# Antibody substitutions against an acyl carrier protein

The target is an acyl carrier protein from Actinomycetota: MATTTITRENVEARVVETIAELGPDPAAVTPDATFESLDVDSLDLVELTQVVEDEFGVAIPSEDAVKLKTVGDAIEYVVAHGS

The starting antibody Fv, numbered sequentially along its heavy (H:) and light (L:) chains: VH: QVQLQESGPGLVKPSETLSLTCTVSGGSVNDRRSINGWIRQPPGKGLEWIGSIVGGVLPLYNPSLKSRVTISVDTSKNQFSLKMNSMTAADTAVYYCARIQVPSGGRRRGSSRDYFQYWGQGTLVTVSS VL: QSALTQPPSVSGAPGQRVAISCTGSSANIRPGTRVHWYQQLPRTAPKLLIYGNSNRPSGVPDRFSGSQSGTSASLVITGLQPEDEADYFCQSKDSEPFFIVFGTGTKVTVL

Backbone model:
């Protein structure tokens, strides 16, 4: 299974890109932005977790996924669990 | 044309586990644009969301019930299920399965997607010794 | 309290206007929150009545309207008819992301 090398830069770029494809203004997709402020719903969250797993090989179990509140939380999770 | 049908026992003894199943027809239980959930209504009272499974993969649970609830999917039978442990008389209710469906090619933004369009008929579960 | 607060009952004569409030905390309902409404006729499953604060699904008469302001939402029925006698529930989500919360329910009685 080929996965992308995990760096904060790679993860941030892919997470931001994925969220921006879901509808939010790309300029609003910053690490401090909450999923609520971006109108990201649970279906969007599922899509994001699948992209992350496919791209970086990092699974996000449901008990952890529901704790993610900001774009930055998702980035940090992937970085922390991918080393 | 999505239809939902609950099945399971109507009577459960105190402290035992409730198991209910919802059969989905006219759509796939693991559709990535669907949320399938369980909602209950005690006699003469309001609706309480128990939990949902999002896109066939992500379970979400009402925090007040989370410790005793499990929702799962069986894609081979096109079903999703509820298990609720440690049943008491307070859990006597009509149990509904329900589904949110976002159409293929539908809007990603600018419209609400968190409301239940499809409901089963409901099944009464009585907790009695 | 995690449920949204609704009056237990409202009543009106045929042709009158009734309004049902749905009040949450800032954790449930705030500017930008989408509130949905369900009608439940006796001994039947709930049926979607209003979604996204103010949108009516196909088949719902235009005498039903919804709105949201601050921490509250409202369902208004104008031209009240006998078949509108039912229970009505609002729904939103909790600030805990992705959790669904229903209102306590309102019985509408047509006099």
């Amino acid at each position: 299974m080929a996965t992308t090398t995990i760096t904060r830069e790679n993860v941030e770029a892919r997470v931001v890109e994925t969220i921006a494809e879901l509808g939010p203004d790309p300029a609003a997709v910053t690490p401090d932005a909450t999923f609520e402020s971006l109108d990201v719903d649970s279906l969007d969250l599922v899509e994001l977790t699948q992209v992350v797993e496919d791209e970086f090989g990092v699974a996000i179990p449901s008990e952890d996924a529901v704790k993610l509140k900001t774009v930055g939380d998702a980035i940090e999770y992937v970085v922390a669990h991918g080393s | 044309q999505v239809q939902l049908q609950e099945s399971g026992p109507g009577l459960v003894k105190p402290s035992e586990t409730l198991s209910l199943t919802c059969t989905v027809s006219g759509g796939s239980v693991n559709d990535r644009r669907s949320i399938n959930g369980w909602i209950r209504q005690p006699p003469g009272k309001g609706l309480e969301w128990i939990g949902s499974i999002v896109g066939g993969v992500l379970p979400l649970y009402n925090p007040s019930l989370k410790s005793r609830v499990t929702i799962s999917v069986d894609t081979s039978k096109n079903q999703f299920s509820l298990k609720m442990n440690s049943m008491t008389a307070a859990d006597t209710a009509v149990y509904y399965c329900a589904r949110i469906q976002v159409p293929s090619g539908g809007r990603r933004r600018g419209s609400s997607r968190d409301y239940f369009q499809y409901w089963g008929q409901g099944t009464l579960v009585t907790v009695s010794s | 309290q995690s449920a949204l607060t609704q009056p237990p009952s409202v009543s009106g004569a045929p042709g009158q206007r009734v309004a049902i409030s749905c009040t949450g905390s800032s954790a449930n309902i705030r500017p930008g929150t989408r509130v949905h409404w369900y009608q439940q006729l006796p001994r039947t499953a709930p049926k979607l009545l209003i979604y996204g604060n103010s949108n009516r699904p196909s088949g719902v008469p235009d005498r039903f309207s919804g709105s949201q302001s601050g921490t509250s939402a409202s369902l208004v029925i104008t031209g009240l008819q006998p078949e509108d006698e039912a229970d009505y529930f609002c729904q939103s989500k909790d600030s805990e992301p992705f959790f669904i919360v229903f209102g306590t329910g309102t019985k509408v009685t047509v006099l």

Every structure and every effect on binding described here comes from computation, not experiment.

## Step 1: H:R109Y

Q: Would H:R109Y strengthen the predicted grip on the target?

A: No, predicted binding stays roughly where it was. In CDR-H3, H:Arg109 lies against target Leu22, Gly23, Pro24 and Asp39, hydrogen-bonds to the Asp39 backbone and forms a salt bridge with Asp44. Tyrosine only grazes Leu22 and Gly23. However, H:Arg108 picks up salt bridges to Asp41 and Asp44, which may compensate. The starting design remains the incumbent.

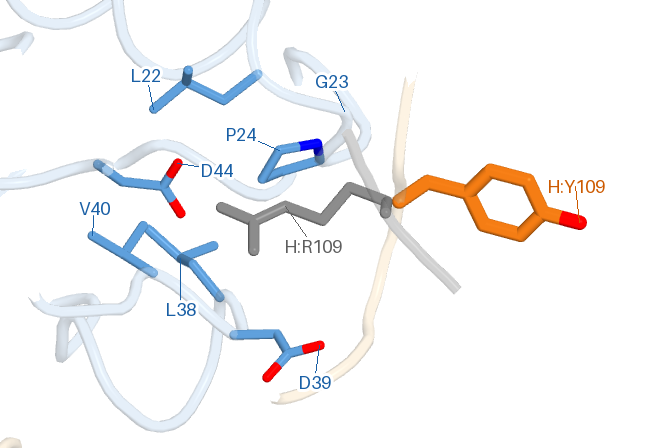
H:R109Y near target Leu22, Gly23, Asp39 and Asp44, with the old side chain gray, the new one orange and target residues blue. Only one of the repeated predictions is pictured each time, with dashes for its possible hydrogen bonds; the description keeps to bonds found in a majority of the models.

## Step 2: H:I35R

Q: Does H:I35R raise, lower or preserve predicted binding?

A: It lowers it sharply. H:Ile35 in CDR-H1 rests against target Leu43, and with arginine the complex cannot be placed reliably. A long, charged side chain probably suits this hydrophobic contact poorly. Isoleucine stays.

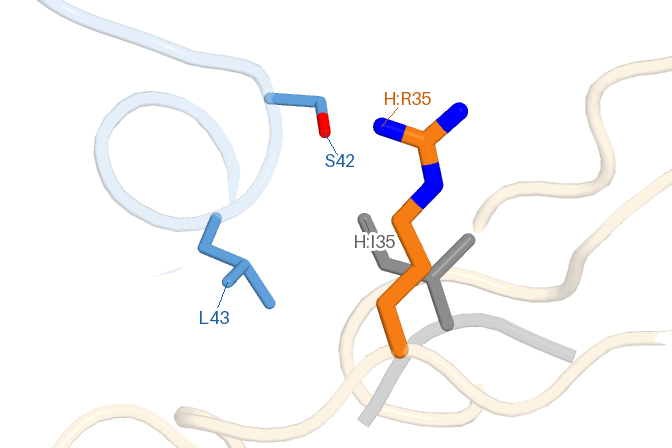
H:I35R beside target Ser42 and Leu43.

## Step 3: L:F98Y

Q: Is L:F98Y predicted to be deleterious to binding?

A: Yes, deleterious. L:Phe98 in CDR-L3 sits against target Asp41, Ser42 and Leu45. With tyrosine the pose shifts, and the ring meets Asp41 and Leu43 instead. Salt bridges form from H:Arg32 to Asp54 and L:Lys93 to Asp41, but CDR-H2 loses contacts with Ser42, Val46 and Ser62, apparently the greater cost. The incumbent stands.

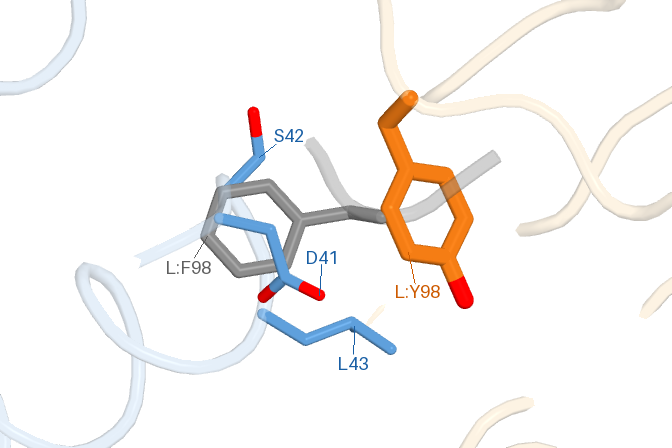
L:F98Y near target Asp41, Ser42 and Leu43, with the old binder overlaid on the new pose.

## Step 4: L:F98V

Q: What is the predicted effect of L:F98V on binding?

A: Negative, and strongly so. No dependable pose emerges. Valine is hydrophobic but probably too short to cover Asp41, Ser42 and Leu45 as the ring does. The substitution is dropped.

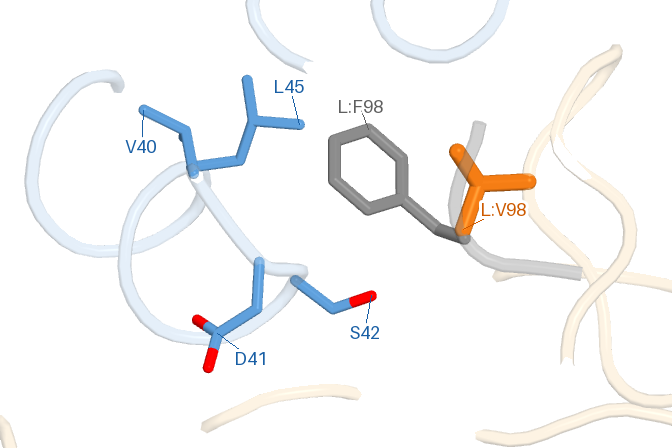
L:F98V with target Val40, Asp41, Ser42 and Leu45.

## Step 5: H:L58R

Q: True or false: H:L58R would cost the binder some predicted binding.

A: True, much of it is lost. H:Leu58 in CDR-H2 nestles against the target's helical residues Val46 and Ser62. Arginine leaves the binding mode uncertain, plausibly because its length and charge fit badly there. Leucine stays.

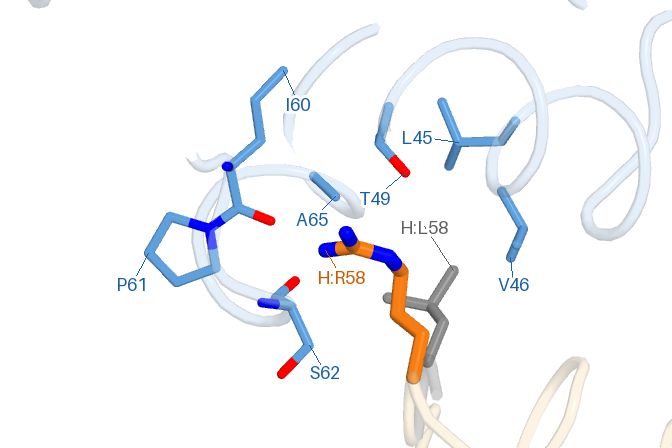
H:L58R overlaid on the earlier pose, near target Leu45, Val46, Ser62 and Ala65.

## Step 6: H:R108N

Q: Would H:R108N tighten the modelled grip?

A: No, it weakens it. H:Arg108 hydrogen-bonds to the backbone of target Glu21, whereas asparagine finds no lasting partner. Lost reach and lost positive charge could both matter against this acidic target. The incumbent is unchanged.

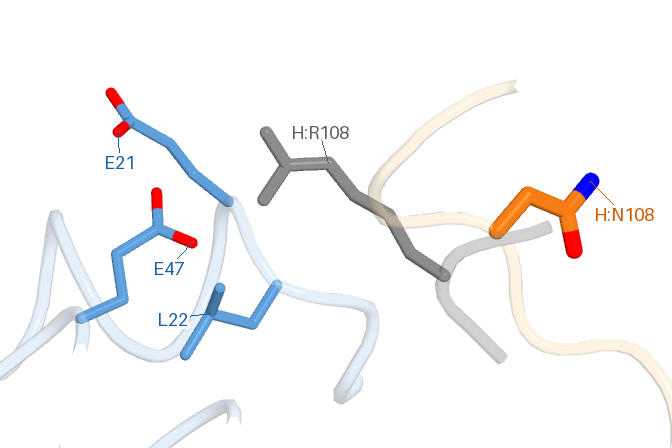
H:R108N near target Glu21, Leu22 and Glu47.

## Step 7: H:V102A

Q: Does H:V102A raise, lower or preserve computed binding?

A: It raises it. H:Val102 in CDR-H3 leans on target Leu43, which alanine hardly reaches. H:Arg109 gains a hydrogen bond to the Gly23 backbone but loses Leu22 and its Asp44 salt bridge, while H:Arg113 loses its bridge to Asp41. These contacts do not readily explain the gain. This variant becomes the incumbent.

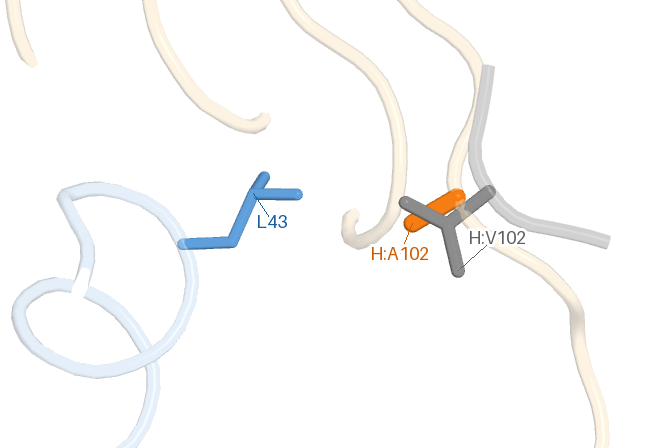
H:V102A beside target Leu43.

## Step 8: H:R107M

Q: Is H:R107M expected to harm binding?

A: Yes, it is harmful. H:Arg107 only brushes target Leu22, and methionine makes no stable contact. H:Arg108 now meets Leu22, but H:Arg109 loses its bond to Gly23. The charge may help position CDR-H3 even without a direct partner, and arginine is kept.

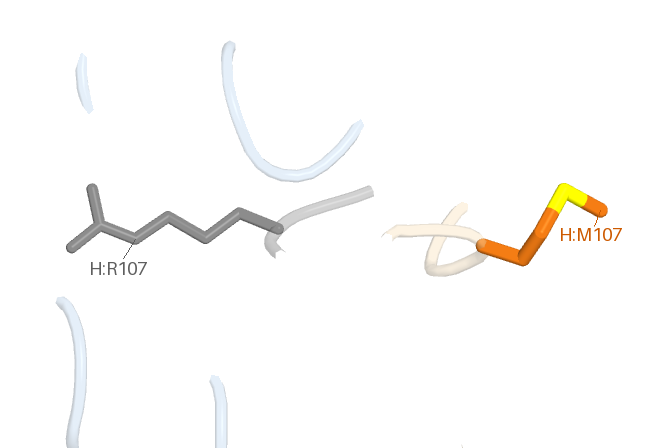
H:R107M with the old binder overlaid on the new pose and no target residue close enough to draw.

## Step 9: L:F98Y

Q: What is the predicted effect of L:F98Y now that H:Ala102 is present?

A: Neutral. This time tyrosine keeps phenylalanine's contacts with Asp41, Ser42 and Leu45. The contrast with step 3 suggests that tolerance for the hydroxyl depends on the surrounding design. The incumbent keeps phenylalanine.

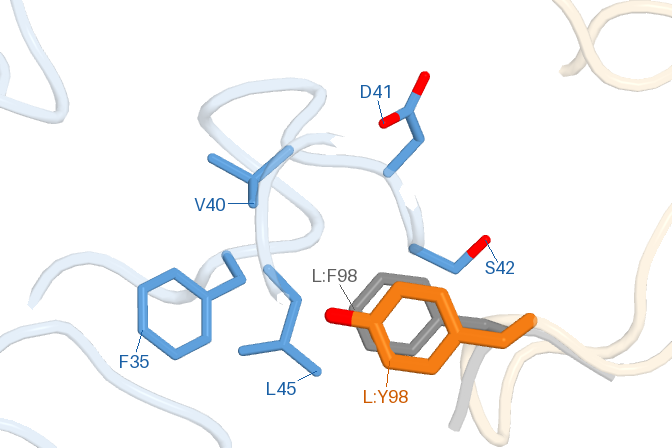
L:F98Y among target Phe35, Val40, Asp41, Ser42 and Leu45.

## Step 10: H:S112G

Q: True or false: H:S112G would give up some modelled binding.

A: False; it is roughly retained. Glycine lacks the hydroxyl of H:Ser112, and the hydrogen bond to target Asp41 disappears. Neighboring H:Arg113 gains salt bridges to Asp41 and Asp44, perhaps offsetting the loss. The substitution is not adopted.

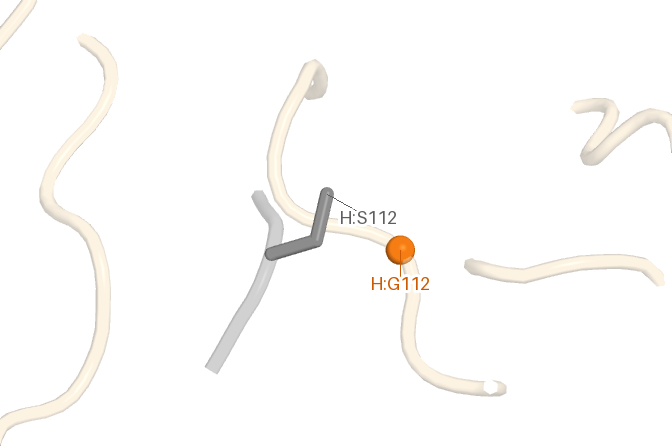
H:S112G with the old binder overlaid on the new pose and no target residue within drawing range.

## Step 11: H:L58I

Q: Would H:L58I strengthen the predicted hold on the target?

A: No, it weakens it greatly. Isoleucine still contacts Val46 and Ser62, and the only loss is the bond from H:Arg109 to Gly23, which hardly explains so large a drop. Branching closer to the backbone may spoil the fit. Leucine remains.

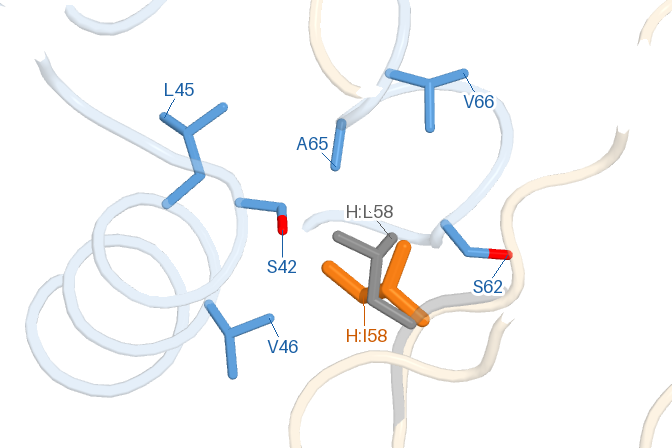
H:L58I near target Leu45, Val46, Ser62 and Val66.

## Step 12: L:F98W

Q: Does L:F98W raise, lower or preserve predicted binding?

A: It raises it. Tryptophan keeps the contacts with Asp41, Ser42 and Leu45 and extends to target Phe35, Val40 and Val66. It also hydrogen-bonds to the backbone of Val66 and Leu68. The larger ring likely fills this hydrophobic site better, while offering an NH that phenylalanine lacks. It joins the incumbent.

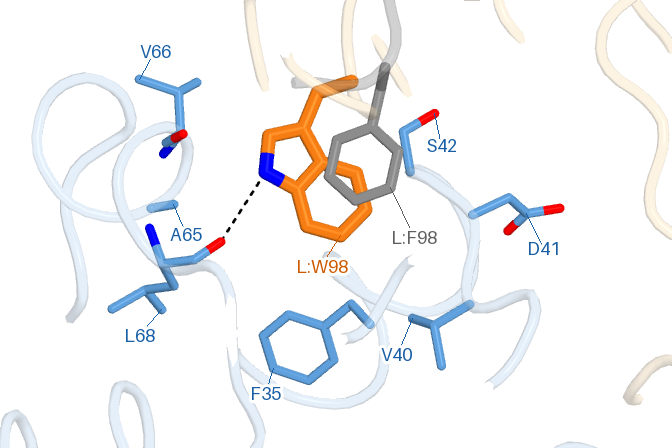
L:F98W among target Phe35, Val40, Asp41, Ser42, Val66 and Leu68.

## Step 13: H:D114N

Q: Is H:D114N deleterious to computed binding?

A: Yes, deleterious. H:Asp114 in CDR-H3 has no consistent target contact, and asparagine just skims Asp41 and Ser42. Removing a negative charge near an acidic surface might seem helpful, but L:Trp98 loses its bond to Val66, hinting at an indirect structural role. Aspartate stays.

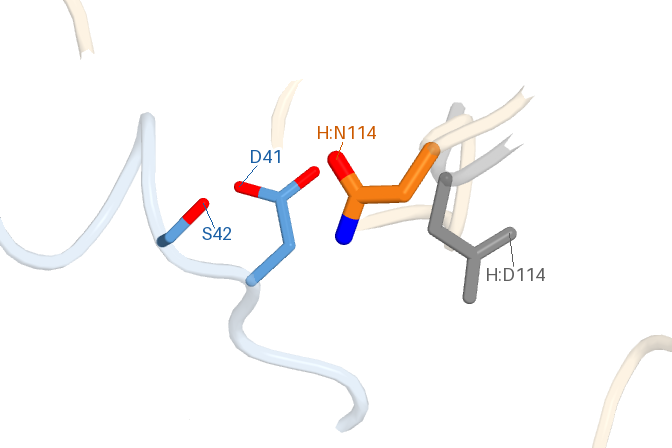
H:D114N near target Asp41 and Ser42.

## Step 14: H:L58S

Q: How does H:L58S affect predicted binding?

A: Negatively, by a wide margin. Small, polar serine scarcely reaches Val46 and Ser62. H:Arg33 also loses Leu43, and L:Trp98 its Val66 bond. With arginine and isoleucine faring badly too, the site seems to need leucine's particular shape, which the incumbent keeps.

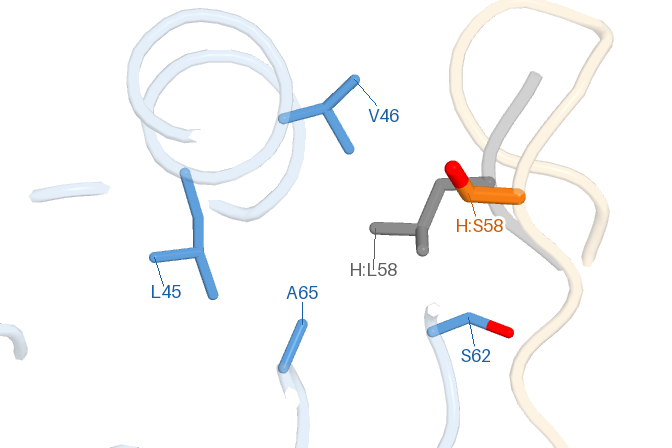
H:L58S near target Leu45, Val46, Ser62 and Ala65.

## Step 15: H:R33N

Q: True or false: H:R33N would cost some predicted binding.

A: False; the design gains predicted binding. H:Arg33 in CDR-H1 lies against target Leu43, which asparagine touches only lightly. The H:Pro59 backbone now hydrogen-bonds to Ser62, and H:Arg107 bonds to the backbone of Ala20 and Glu21. Removing a bulky charge beside Leu43 may let the other loops settle. The substitution is carried forward.

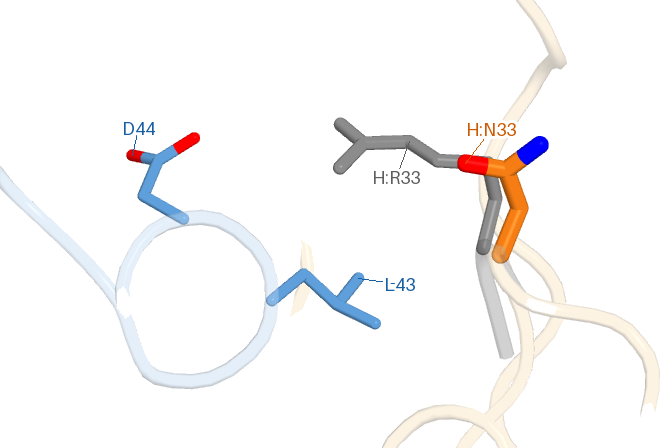
H:R33N beside target Leu43 and Asp44.

## Step 16: H:V54D

Q: Would H:V54D firm up the modelled grip?

A: No, it weakens it severely. H:Val54 in CDR-H2 covers Ser42, Leu43 and Val46 on a target helix, and with aspartate no credible pose is found. Burying a carboxylate on this largely nonpolar patch is probably costly. Valine stays.

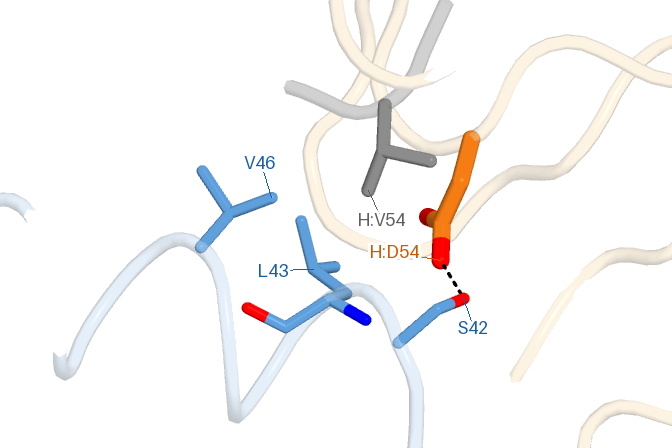
H:V54D facing target Ser42, Leu43 and Val46.

## Step 17: H:D114N

Q: With H:Asn33 in place, does H:D114N raise, lower or preserve predicted binding?

A: It lowers it again. Asparagine once more grazes Asp41 and Ser42, and this time the H:Pro59 backbone loses its bond to Ser62. A hydrogen bond lost elsewhere in both attempts supports an indirect role for aspartate. The incumbent stands.

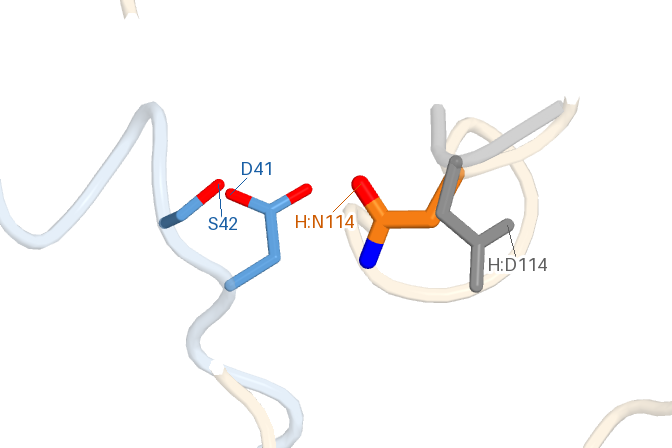
H:D114N alongside target Asp41 and Ser42.

## Step 18: H:P59L

Q: Is H:P59L predicted to be deleterious to binding?

A: No; it is predicted to be advantageous. Leucine keeps this CDR-H2 position's backbone hydrogen bond to target Ser62 but gives up proline's packing there, and H:Arg107 loses its bond to Ala20. The contacts leave the gain unexplained, though removing proline's constraint may relax the loop. This variant becomes the incumbent.

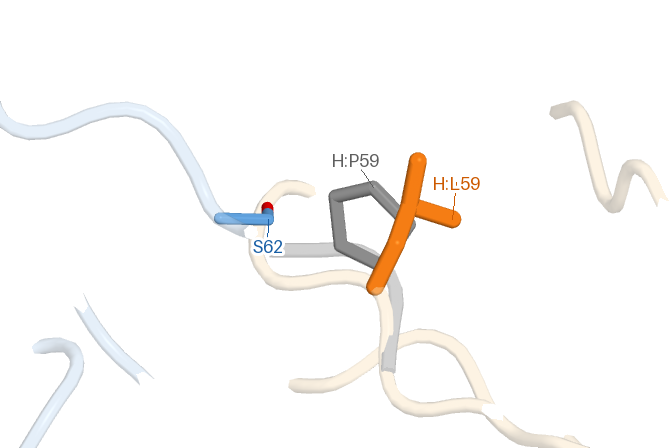
H:P59L beside target Ser62.

## The overall best design

The best design combines H:R33N, H:P59L, H:V102A and L:F98W. It is predicted to bind far better than the start, with a confidently modelled interface.

Its sequence: VH: QVQLQESGPGLVKPSETLSLTCTVSGGSVNDRNSINGWIRQPPGKGLEWIGSIVGGVLLLYNPSLKSRVTISVDTSKNQFSLKMNSMTAADTAVYYCARIQAPSGGRRRGSSRDYFQYWGQGTLVTVSS VL: QSALTQPPSVSGAPGQRVAISCTGSSANIRPGTRVHWYQQLPRTAPKLLIYGNSNRPSGVPDRFSGSQSGTSASLVITGLQPEDEADYFCQSKDSEPWFIVFGTGTKVTVL

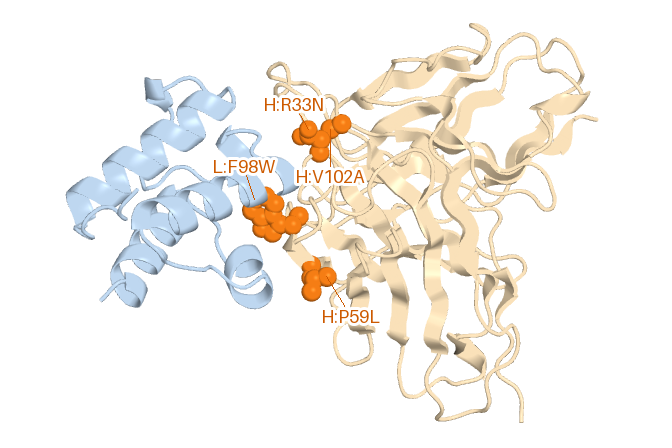
The final complex, with the target pale blue, the binder pale orange and side chains that differ from the start as orange spheres.

## What this target wants

The predictions favor hydrophobic side chains against the target helix carrying Ser42, Leu43, Leu45 and Val46, supplied by H:Ile35, H:Val54, H:Val57 and H:Leu58. Beside them, tryptophan is the preferred residue tested at L:98, reaching Phe35, Val40 and Val66 and bonding to the Val66 backbone. The H:Leu59 backbone holds Ser62.

Around this core, the models favor complementary charges. In the final complex, H:Arg107 pairs with target Asp39, Asp41 and Asp44, and H:Arg113 with Asp41 and Asp44. L:Arg30 meets Glu36, L:Arg34 meets Asp39, H:Arg32 meets Glu47, and L:Glu96 meets Lys69.

The predictions argue against putting charge at H:35, H:54 or H:58, exchanging H:Leu58 even for isoleucine, shrinking L:98, or neutralizing H:Arg107, H:Arg108 or H:Asp114. Near target Leu43, they favor the smaller H:Asn33 and H:Ala102, even though these make less direct contact.